This nanobody is designed against TsaE, the tRNA threonylcarbamoyladenosine biosynthesis protein, here from Chlamydiota. TsaE is an ATPase that helps bacteria make a conserved modification on certain transfer RNAs. No laboratory measurement stands behind what follows: the structures are predicted, and each effect is called from a structure prediction model's own scoring of the interface.

Target sequence: MNFDFENDASPLRFLTFSDEETREIGRNLGKNLKKNTIICFFGDLGAGKTTFIKGLVFGVNGFQEEEVNSPTYTYLNIYPGTIPVYHFDLYRLEHVEDFLHMGFEDYLHADGICCIEWSERISEIIPQEAMRAVLKCLDRDKREIELFLGEVK

Starting nanobody: QVQLVESGGGLVQTGDSLRLSCAASGRTYITATMGWFRQAPGKERELVAAISLYIDKTYYADFAKGRFTISRDNAKNMLYLRMSSLKPEDTAVYYCAADRSEPMSTRAEDVNYWGQGTQVTVSS

Modelled complex:
Amino acid sequence: MNFDFENDASPLRFLTFSDEETREIGRNLGKNLKKNTIICFFGDLGAGKTTFIKGLVFGVNGFQEEEVNSPTYTYLNIYPGTIPVYHFDLYRLEHVEDFLHMGFEDYLHADGICCIEWSERISEIIPQEAMRAVLKCLDRDKREIELFLGEVK
Amino acid sequence: QVQLVESGGGLVQTGDSLRLSCAASGRTYITATMGWFRQAPGKERELVAAISLYIDKTYYADFAKGRFTISRDNAKNMLYLRMSSLKPEDTAVYYCAADRSEPMSTRAEDVNYWGQGTQVTVSS
């Protein structure tokens, strides 16, 4: 394994004090993403992952934030646009083979943006260059967000 | 890496205005904030103003409030500091800075990227 990714990838770090600030970071990240970017989201329930993804989807293609929800039971929501967003929530996925059998791997290369909650369920197929967003709830309205941009090579 | 190049410094008189510019290049997407620090002779480098690249937020040190305005042009990767009502105590080397943290680090040793600095001298 090449360690350049981990050693060189110091995160961007944000403190946010409202859902709107978290959405704003998502929007500005989304505006700058290129096709076939994969972003893995980490954090406990209530850490702001879905709030961030609402902003990100709007930033990518203008899809209305209030219509974005985590697809915990259906595994995948697709938000259409010039660049579609494939939003996965793999919490209920038991085996990586089920992900593959459902044909979900194709979305990783389908010229969209992939947002993956609970990517640990498929860690063996996540590319090394995937971006990571780590969110922590620090207080009722306060969140810490670390963005690992996955230095491209 | 991120490269920062300041310009716009010079000698001015008390009460004058001056606009500093900072051209950012390289991997500018790896930074969360940009800002200006200053260092007067014999003093520590201190934060003047900062602007987030991801959130619509600015910060000003107390001495800068009401006199200085930070702004940016994302399309050109430019950061600006407009300074008005300049006083002799504003005499310093002004440094453009970029940081991976929002809010920007206030301690100079924690800041990730620096420009070379531009001298501002305000005469009586």
């Amino acid at each position: 394994m090449n360690f350049d990714f981990e050693n060189d990838a110091s995160p961007l770090r944000f403190l946010t004090f409202s859902d709107e600030e978290t959405r704003e970071i998502g929007r500005n990240l989304g505006k700058n993403l290129k096709k076939n970017t994969i972003i893995c989201f980490f954090g406990d329930l209530g850490a702001g992952k879905t709030t961030f993804i609402k902003g990100l989807v709007f930033g990518v293609n203008g899809f209305q934030e209030e219509e974005v929800n985590s697809p915990t039971y259906t595994y995948l929501n697709i938000y259409p646009g010039t660049i579609p967003v494939y939003h996965f929530d793999l919490y209920r996925l038991e085996h990586v083979e089920d992900f593959l059998h459902m044909g979900f791997e194709d979305y990783l290369h389908a010229d969209g943006i992939c947002c993956i909650e609970w990517s640990e369920r498929i860690s063996e197929i996540i590319p090394q260059e995937a971006m990571r967003a780590v969110l922590k709830c620090l207080d009722r309205d306060k969140r810490e967000i670390e963005l690992f941009l996955g230095e491209v090579k | 890496q991120v490269q920062l190049v300041e310009s716009g410094g010079g000698l001015v008189q008390t009460g004058d205005s001056l606009r500093l510019s900072c051209a950012a290049s390289g991997r500018t997407y790896i930074t969360a904030t940009m800002g200006w620090f200053r260092q007067a002779p014999g003093k520590e480098r201190e934060l003047v103003a900062a602007i987030s690249l991801y959130i619509d937020k600015t910060y000003y040190a107390d001495f800068a409030k009401g006199r200085f305005t930070i702004s940016r042009d994302n399309a050109k990767n430019m950061l600006y500091l407009r300074m008005s009502s300049l006083k002799p105590e504003d005499t310093a080397v002004y440094y453009c800075a970029a940081d991976r943290s929002e809010p920007m680090s206030t301690r100079a040793e924690d800041v990730n990227y620096w420009g070379q600095g531009t001298q501002v001298t305000v005469s009586s």

Residues are numbered sequentially along each chain. In the starting model, all three of the nanobody's binding loops, CDR1 to CDR3, meet the target. Tyr54 in CDR2 lies against a mostly greasy patch of target Leu12, Phe14, Ile25 and Asn28, and its backbone hydrogen-bonds to Asn28. Beside it, Ile55 rests on target Glu21, Glu24 and Ile25, the backbone of Asp56 hydrogen-bonds to Glu24, and Lys57 forms a salt bridge with Glu21. In CDR1, Arg27 pairs with target Asp8, Tyr29 rests on Leu149 and Ala32 sits against Phe14. In CDR3, Arg100 and Glu102 run alongside the target strand, with backbone hydrogen bonds to Arg13 and Leu15, and Pro103 covers Leu15. This is the first baseline.

Q: Ile30 is in CDR1. What happens with the substitution I30V, which trims one greasy side chain to a slightly smaller one?

A: The design ranks level with the baseline, which stays in place. Ile30 only grazes target Leu12 and Leu149; Val30 keeps the light touch on Leu12 and loses the one on Leu149. Both side chains are greasy and close in size, which probably explains why so little changes.

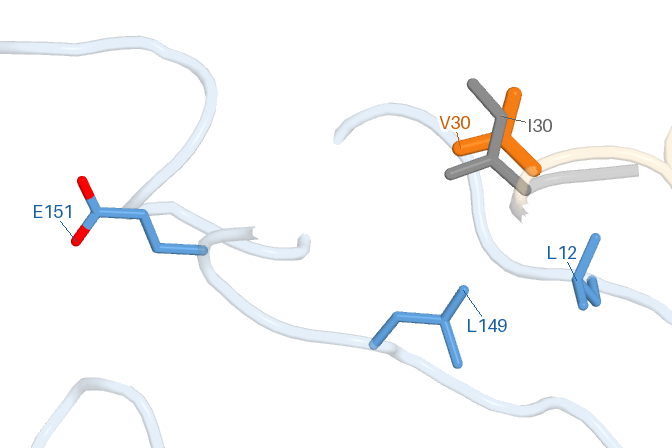
I30V in close-up, with the old side chain in gray, the new one in orange and target residues Leu12, Leu149 and Glu151 in blue. Here and below, any dashes link polar atoms that lie close in one sampled model; only those that persist from model to model count as bonds in the text.

Q: Tyr54 is in CDR2. How does the design fare with Y54H, a smaller and more polar ring?

A: It ranks worse, so Tyr54 stays in the baseline. Tyrosine covers target Leu12, Phe14, Ile25 and Asn28, whereas His54 keeps only Phe14 and a hydrogen bond to Asn28. The nanobody's Arg100 also loses its contact with Leu12. A likely reason is that histidine is too small and too polar to cover this greasy patch as tyrosine does.

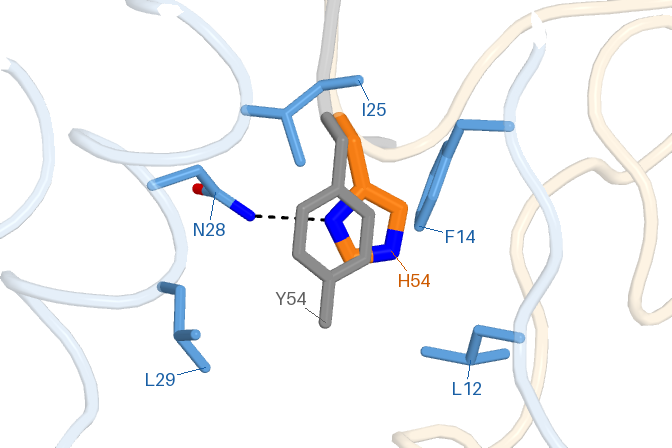
Y54H in close-up, with target residues Leu12, Phe14, Ile25, Asn28 and Leu29.

Q: At the same position, what does Y54V do, giving up the ring but staying greasy?

A: This design is predicted to bind far more weakly, and the baseline is unchanged. The model no longer places the nanobody with any confidence, so there are no new contacts to compare. What is given up is the broad tyrosine surface over Leu12, Phe14, Ile25 and Asn28. Valine is greasy but small, which suggests that greasiness without size is not enough here.

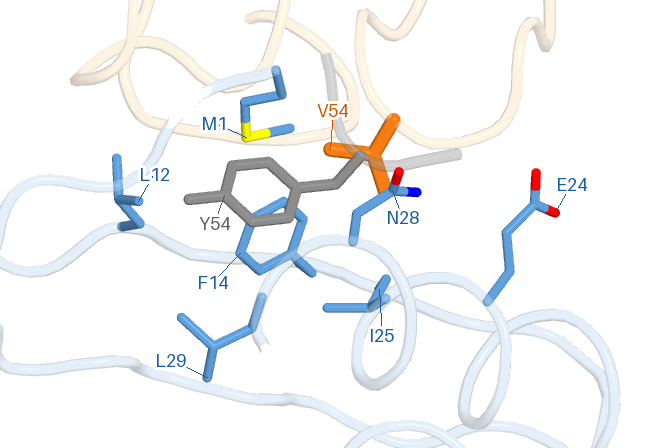
Y54V in close-up, with target residues Met1, Leu12, Phe14, Glu24, Ile25, Asn28 and Leu29.

Q: Thr31 is in CDR1. What follows from T31D, which adds a negative charge?

A: The substitution is expected to hurt badly, and Thr31 is kept. In the baseline, Thr31 makes only slight contact with target Leu12; with Asp31 the predicted placement becomes unreliable. A charged side chain is poorly suited to a greasy neighbor such as Leu12, which may be part of the reason, though so light a contact hardly accounts for so large a drop.

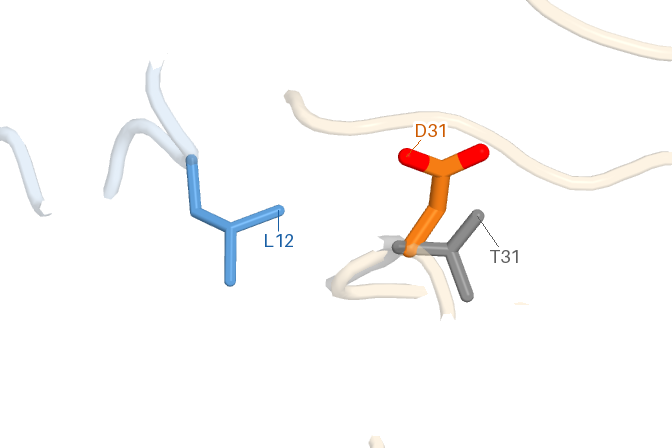
T31D in close-up, with the variant laid onto the earlier design's pose and target residue Leu12 shown.

Q: And T31P, which puts a rigid, uncharged residue at that position?

A: The design ranks worse, and the baseline again keeps Thr31. Pro31 touches Leu12 as lightly as threonine does, and the nanobody's Tyr29 even gains contact with Leu12. The contacts therefore don't explain the loss. Proline restricts the backbone, so a less suitable loop shape is one possibility.

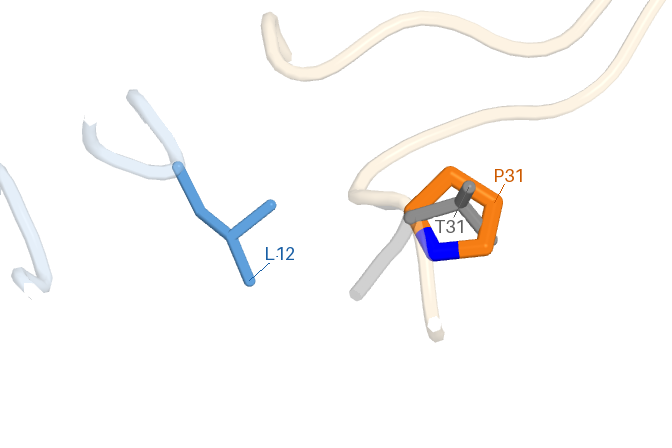
T31P in close-up, with target residue Leu12.

Q: Asp56 is in CDR2, near the acidic target residues Glu21 and Glu24. What does D56S do, replacing a charged side chain with a small neutral one?

A: It ranks better, and Ser56 enters the baseline. The backbone hydrogen bond to target Glu24 remains, and the serine side chain adds a hydrogen bond to the same residue. Aspartate and glutamate are both normally negative, so removing one of two like charges is a plausible reason for the gain.

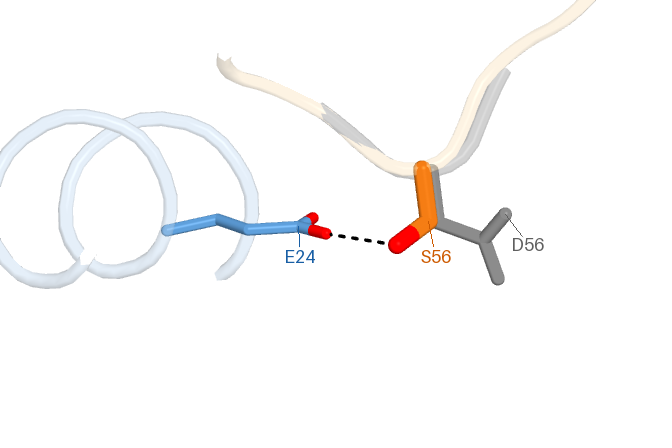
D56S in close-up, with target residue Glu24.

Q: Arg27 is near the start of CDR1. What is the effect of R27N, which removes a positive charge but stays polar?

A: There is no real change in rank, and the baseline keeps Arg27. In the current baseline model, Arg27 just brushes target Lys153, without the salt bridge to Asp8 seen in the starting model. Asn27 has no lasting contact of its own, while the nanobody's Tyr29 gains one with Leu149. The arginine's contact was slight to begin with, so losing it probably costs little.

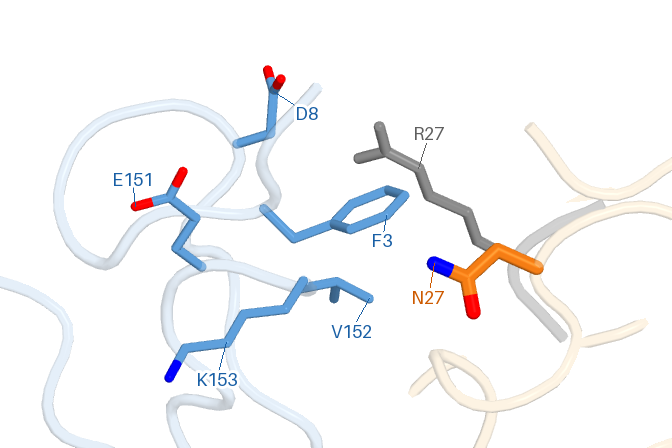
R27N in close-up, with target residues Phe3, Asp8, Glu151, Val152 and Lys153.

Q: Leu53 is in CDR2, just before Tyr54. How does L53H fare, swapping a greasy side chain for a polar ring?

A: The design ranks far worse, and Leu53 stays. Leu53 has no steady contact with the target, and the variant has no trustworthy placement, so the contacts cannot explain the result. Leucine may matter indirectly, by supporting the loop that carries Tyr54, but that is only an inference.

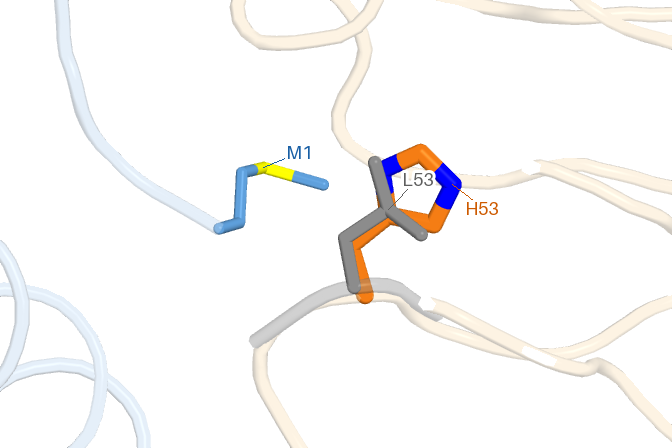
L53H in close-up, with target residue Met1.

Q: What happens when L53Y in CDR2 is combined with E102I and P103L in CDR3?

A: Together they are predicted to weaken binding greatly, and none is carried forward. In the baseline, Glu102 shares backbone hydrogen bonds with target Arg13 and Leu15 and rests on Phe14, while Pro103 covers Leu15; Leu53 has no steady contact. The combined variant is not placed reliably. With three substitutions made at once, the damage cannot be assigned to any one of them.

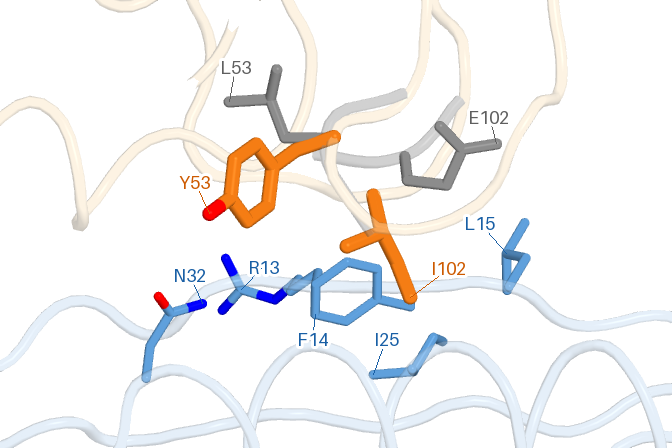
E102I and L53Y in close-up, with the variant laid onto the earlier design's pose and target residues Arg13, Phe14, Leu15, Ile25 and Asn32 shown.

Q: And I55S with S56Y in CDR2, plus S101R in CDR3?

A: This design also ranks far worse, leaving the baseline as it was. Before the change, Ile55 lies on target Glu21 and Ile25, Ser56 hydrogen-bonds to Glu24 through both backbone and side chain, and Ser101 lightly touches Arg13. Afterward the model gives no dependable placement. Losing the greasy Ile55 surface could contribute, but the three effects cannot be separated.

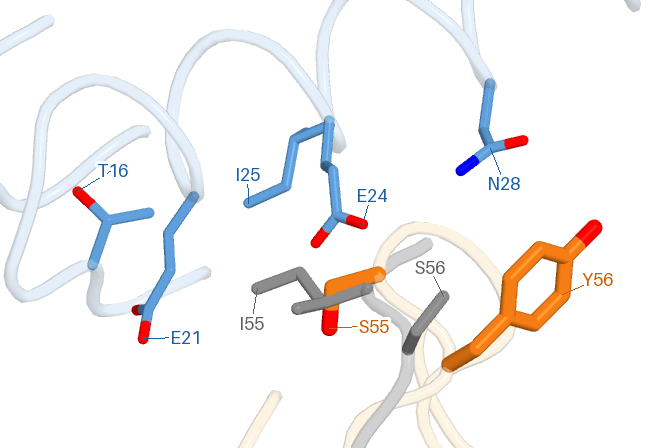
I55S and S56Y in close-up, with target residues Thr16, Glu21, Glu24, Ile25 and Asn28.

Q: What is the result of combining T31L in CDR1 with E102M and V111I in CDR3?

A: The design ranks better, and all three substitutions join the baseline. Leu31 touches target Leu12 as lightly as Thr31 did. Met102 keeps the backbone hydrogen bonds to Arg13 and Leu15 and the contact with Phe14, and position 111 has no steady target contact before or after. A greasy methionine may suit Phe14 better than a charged glutamate, but the credit belongs to the set, not to any single member.

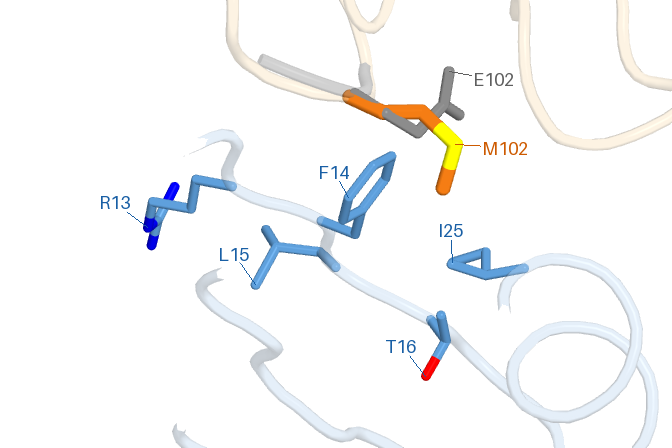
E102M in close-up, with target residues Arg13, Phe14, Leu15, Thr16 and Ile25.

Q: Arg100 is in CDR3. What does R100W do, trading a long positive side chain for a large aromatic one?

A: It is expected to hurt severely, so Arg100 stays in the baseline. Trp100 still rests on target Ser10 and keeps the backbone pairing with Arg13. What disappears is the hydrogen bond from the arginine side chain to the backbone of Ser10. Losing that polar contact, along with the positive charge, is the likeliest reason visible in the model.

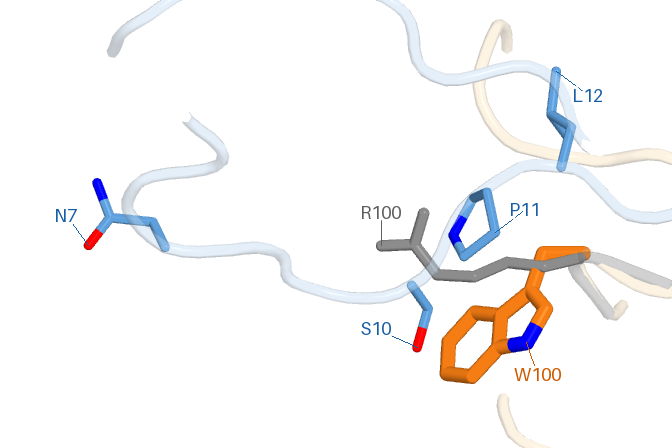
R100W in close-up, with target residues Asn7, Ser10, Pro11 and Leu12.

Q: Met102 is now in the baseline. How does the design respond to M102A, which cuts the side chain short?

A: It ranks worse, and Met102 is retained. The kinds of contact look the same: backbone hydrogen bonds to target Arg13 and Leu15, and a side chain against Phe14. Alanine is much smaller, so it probably covers less of Phe14, a difference that a list of contacts does not show.

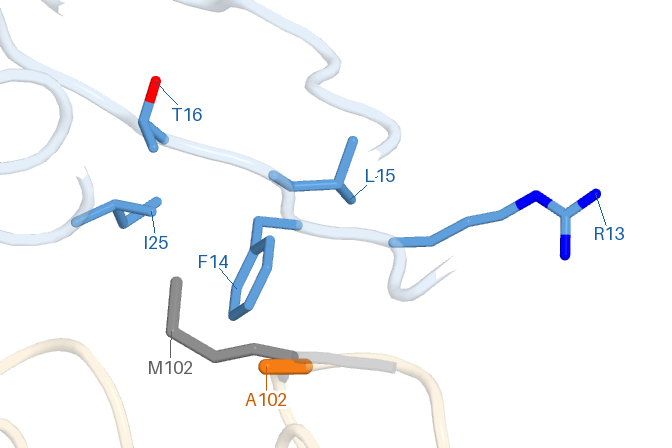
M102A in close-up, with target residues Arg13, Phe14, Leu15, Thr16 and Ile25.

Q: Ala32 is at the CDR1 end of the interface. What does A32E do, placing a longer, charged side chain there?

A: The design is predicted to bind far more weakly, and the baseline keeps Ala32. Alanine sits directly against target Phe14; with Glu32, the model loses confidence in where the nanobody goes. Glutamate is both bulkier and charged, and either property could be unwelcome beside a greasy phenylalanine.

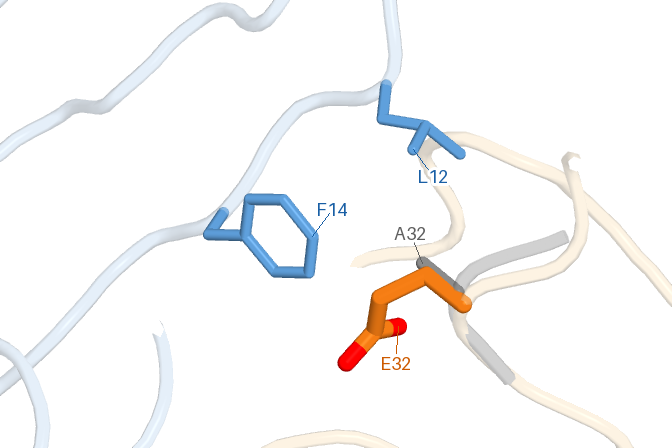
A32E in close-up, with the variant laid onto the earlier design's pose and target residues Leu12 and Phe14 shown.

Q: Back at Tyr54 in CDR2, what does Y54W do, bringing in a larger aromatic side chain?

A: It ranks better, and Trp54 becomes part of the baseline. The backbone hydrogen bond to target Asn28 is no longer seen, but the side chain still covers Leu12, Phe14, Ile25 and Asn28 and now reaches Leu29 and Leu147 too. The wider greasy contact probably outweighs the lost hydrogen bond.

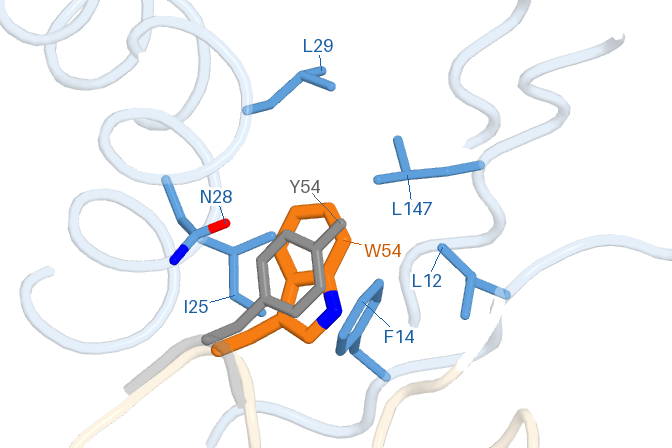
Y54W in close-up, with target residues Leu12, Phe14, Ile25, Asn28, Leu29 and Leu147.

Q: Leu31 is in CDR1. Does L31Y, an aromatic replacement, alter the prediction?

A: The design ranks about even with the baseline, which keeps Leu31. Tyr31 touches target Leu12 as lightly as leucine does, and the nanobody's Arg100 gains contact with Leu12. That addition brings no clear benefit, perhaps because position 31 itself still contributes so little contact.

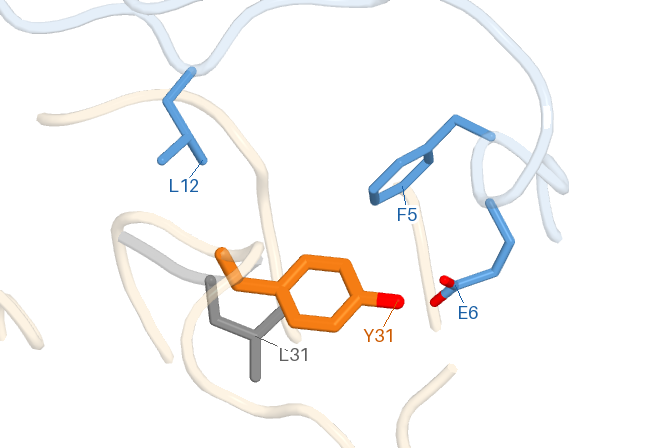
L31Y in close-up, with target residues Phe5, Glu6 and Leu12.

The best design overall is therefore the baseline carrying T31L, Y54W, D56S, E102M and V111I. It ranks far better than the starting nanobody, and the model is confident in its predicted interface.

Final nanobody: QVQLVESGGGLVQTGDSLRLSCAASGRTYILATMGWFRQAPGKERELVAAISLWISKTYYADFAKGRFTISRDNAKNMLYLRMSSLKPEDTAVYYCAADRSMPMSTRAEDINYWGQGTQVTVSS

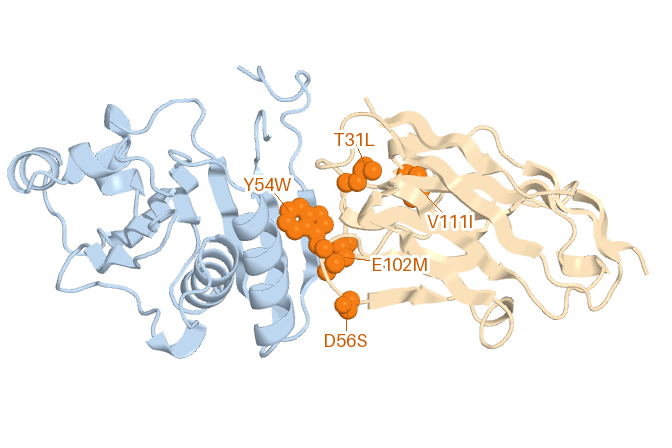
The whole final complex, with the target in pale blue, the nanobody in pale orange and the side chains that differ from the start as orange spheres.

What does this target want from a binder? The predictions favor a large aromatic side chain at position 54, over the patch formed by target Leu12, Phe14, Ile25, Asn28, Leu29 and Leu147. Tryptophan ranks above tyrosine, while histidine and valine fall short. Near Phe14, they favor keeping position 32 small and uncharged, and methionine over alanine at position 102; methionine's advantage over glutamate there is less certain, because it arrived with other substitutions.

Facing the acidic Glu21 and Glu24, the predictions favor neutral serine over aspartate at position 56. Lys57 forms a salt bridge with Glu21 and looks worth keeping, though it was never varied. At position 100, arginine is strongly favored over tryptophan, and its side chain reaches the backbone of Ser10. Ile55 and Pro103 make contacts in the final model, but they were changed only within groups that failed, so their individual importance remains open.

Elsewhere the advice is mostly about restraint. Position 31 is predicted to tolerate leucine or tyrosine but not aspartate or proline. Leu53 is best left alone: histidine ranks far worse there despite the lack of direct contact, and tyrosine was tried only in a failed group. Positions 27 and 30 accept the mild substitutions tried, with little to gain. Above all, the predictions warn against putting negative charge beside the greasy strand or the acidic helix, and against shrinking the side chain at position 54.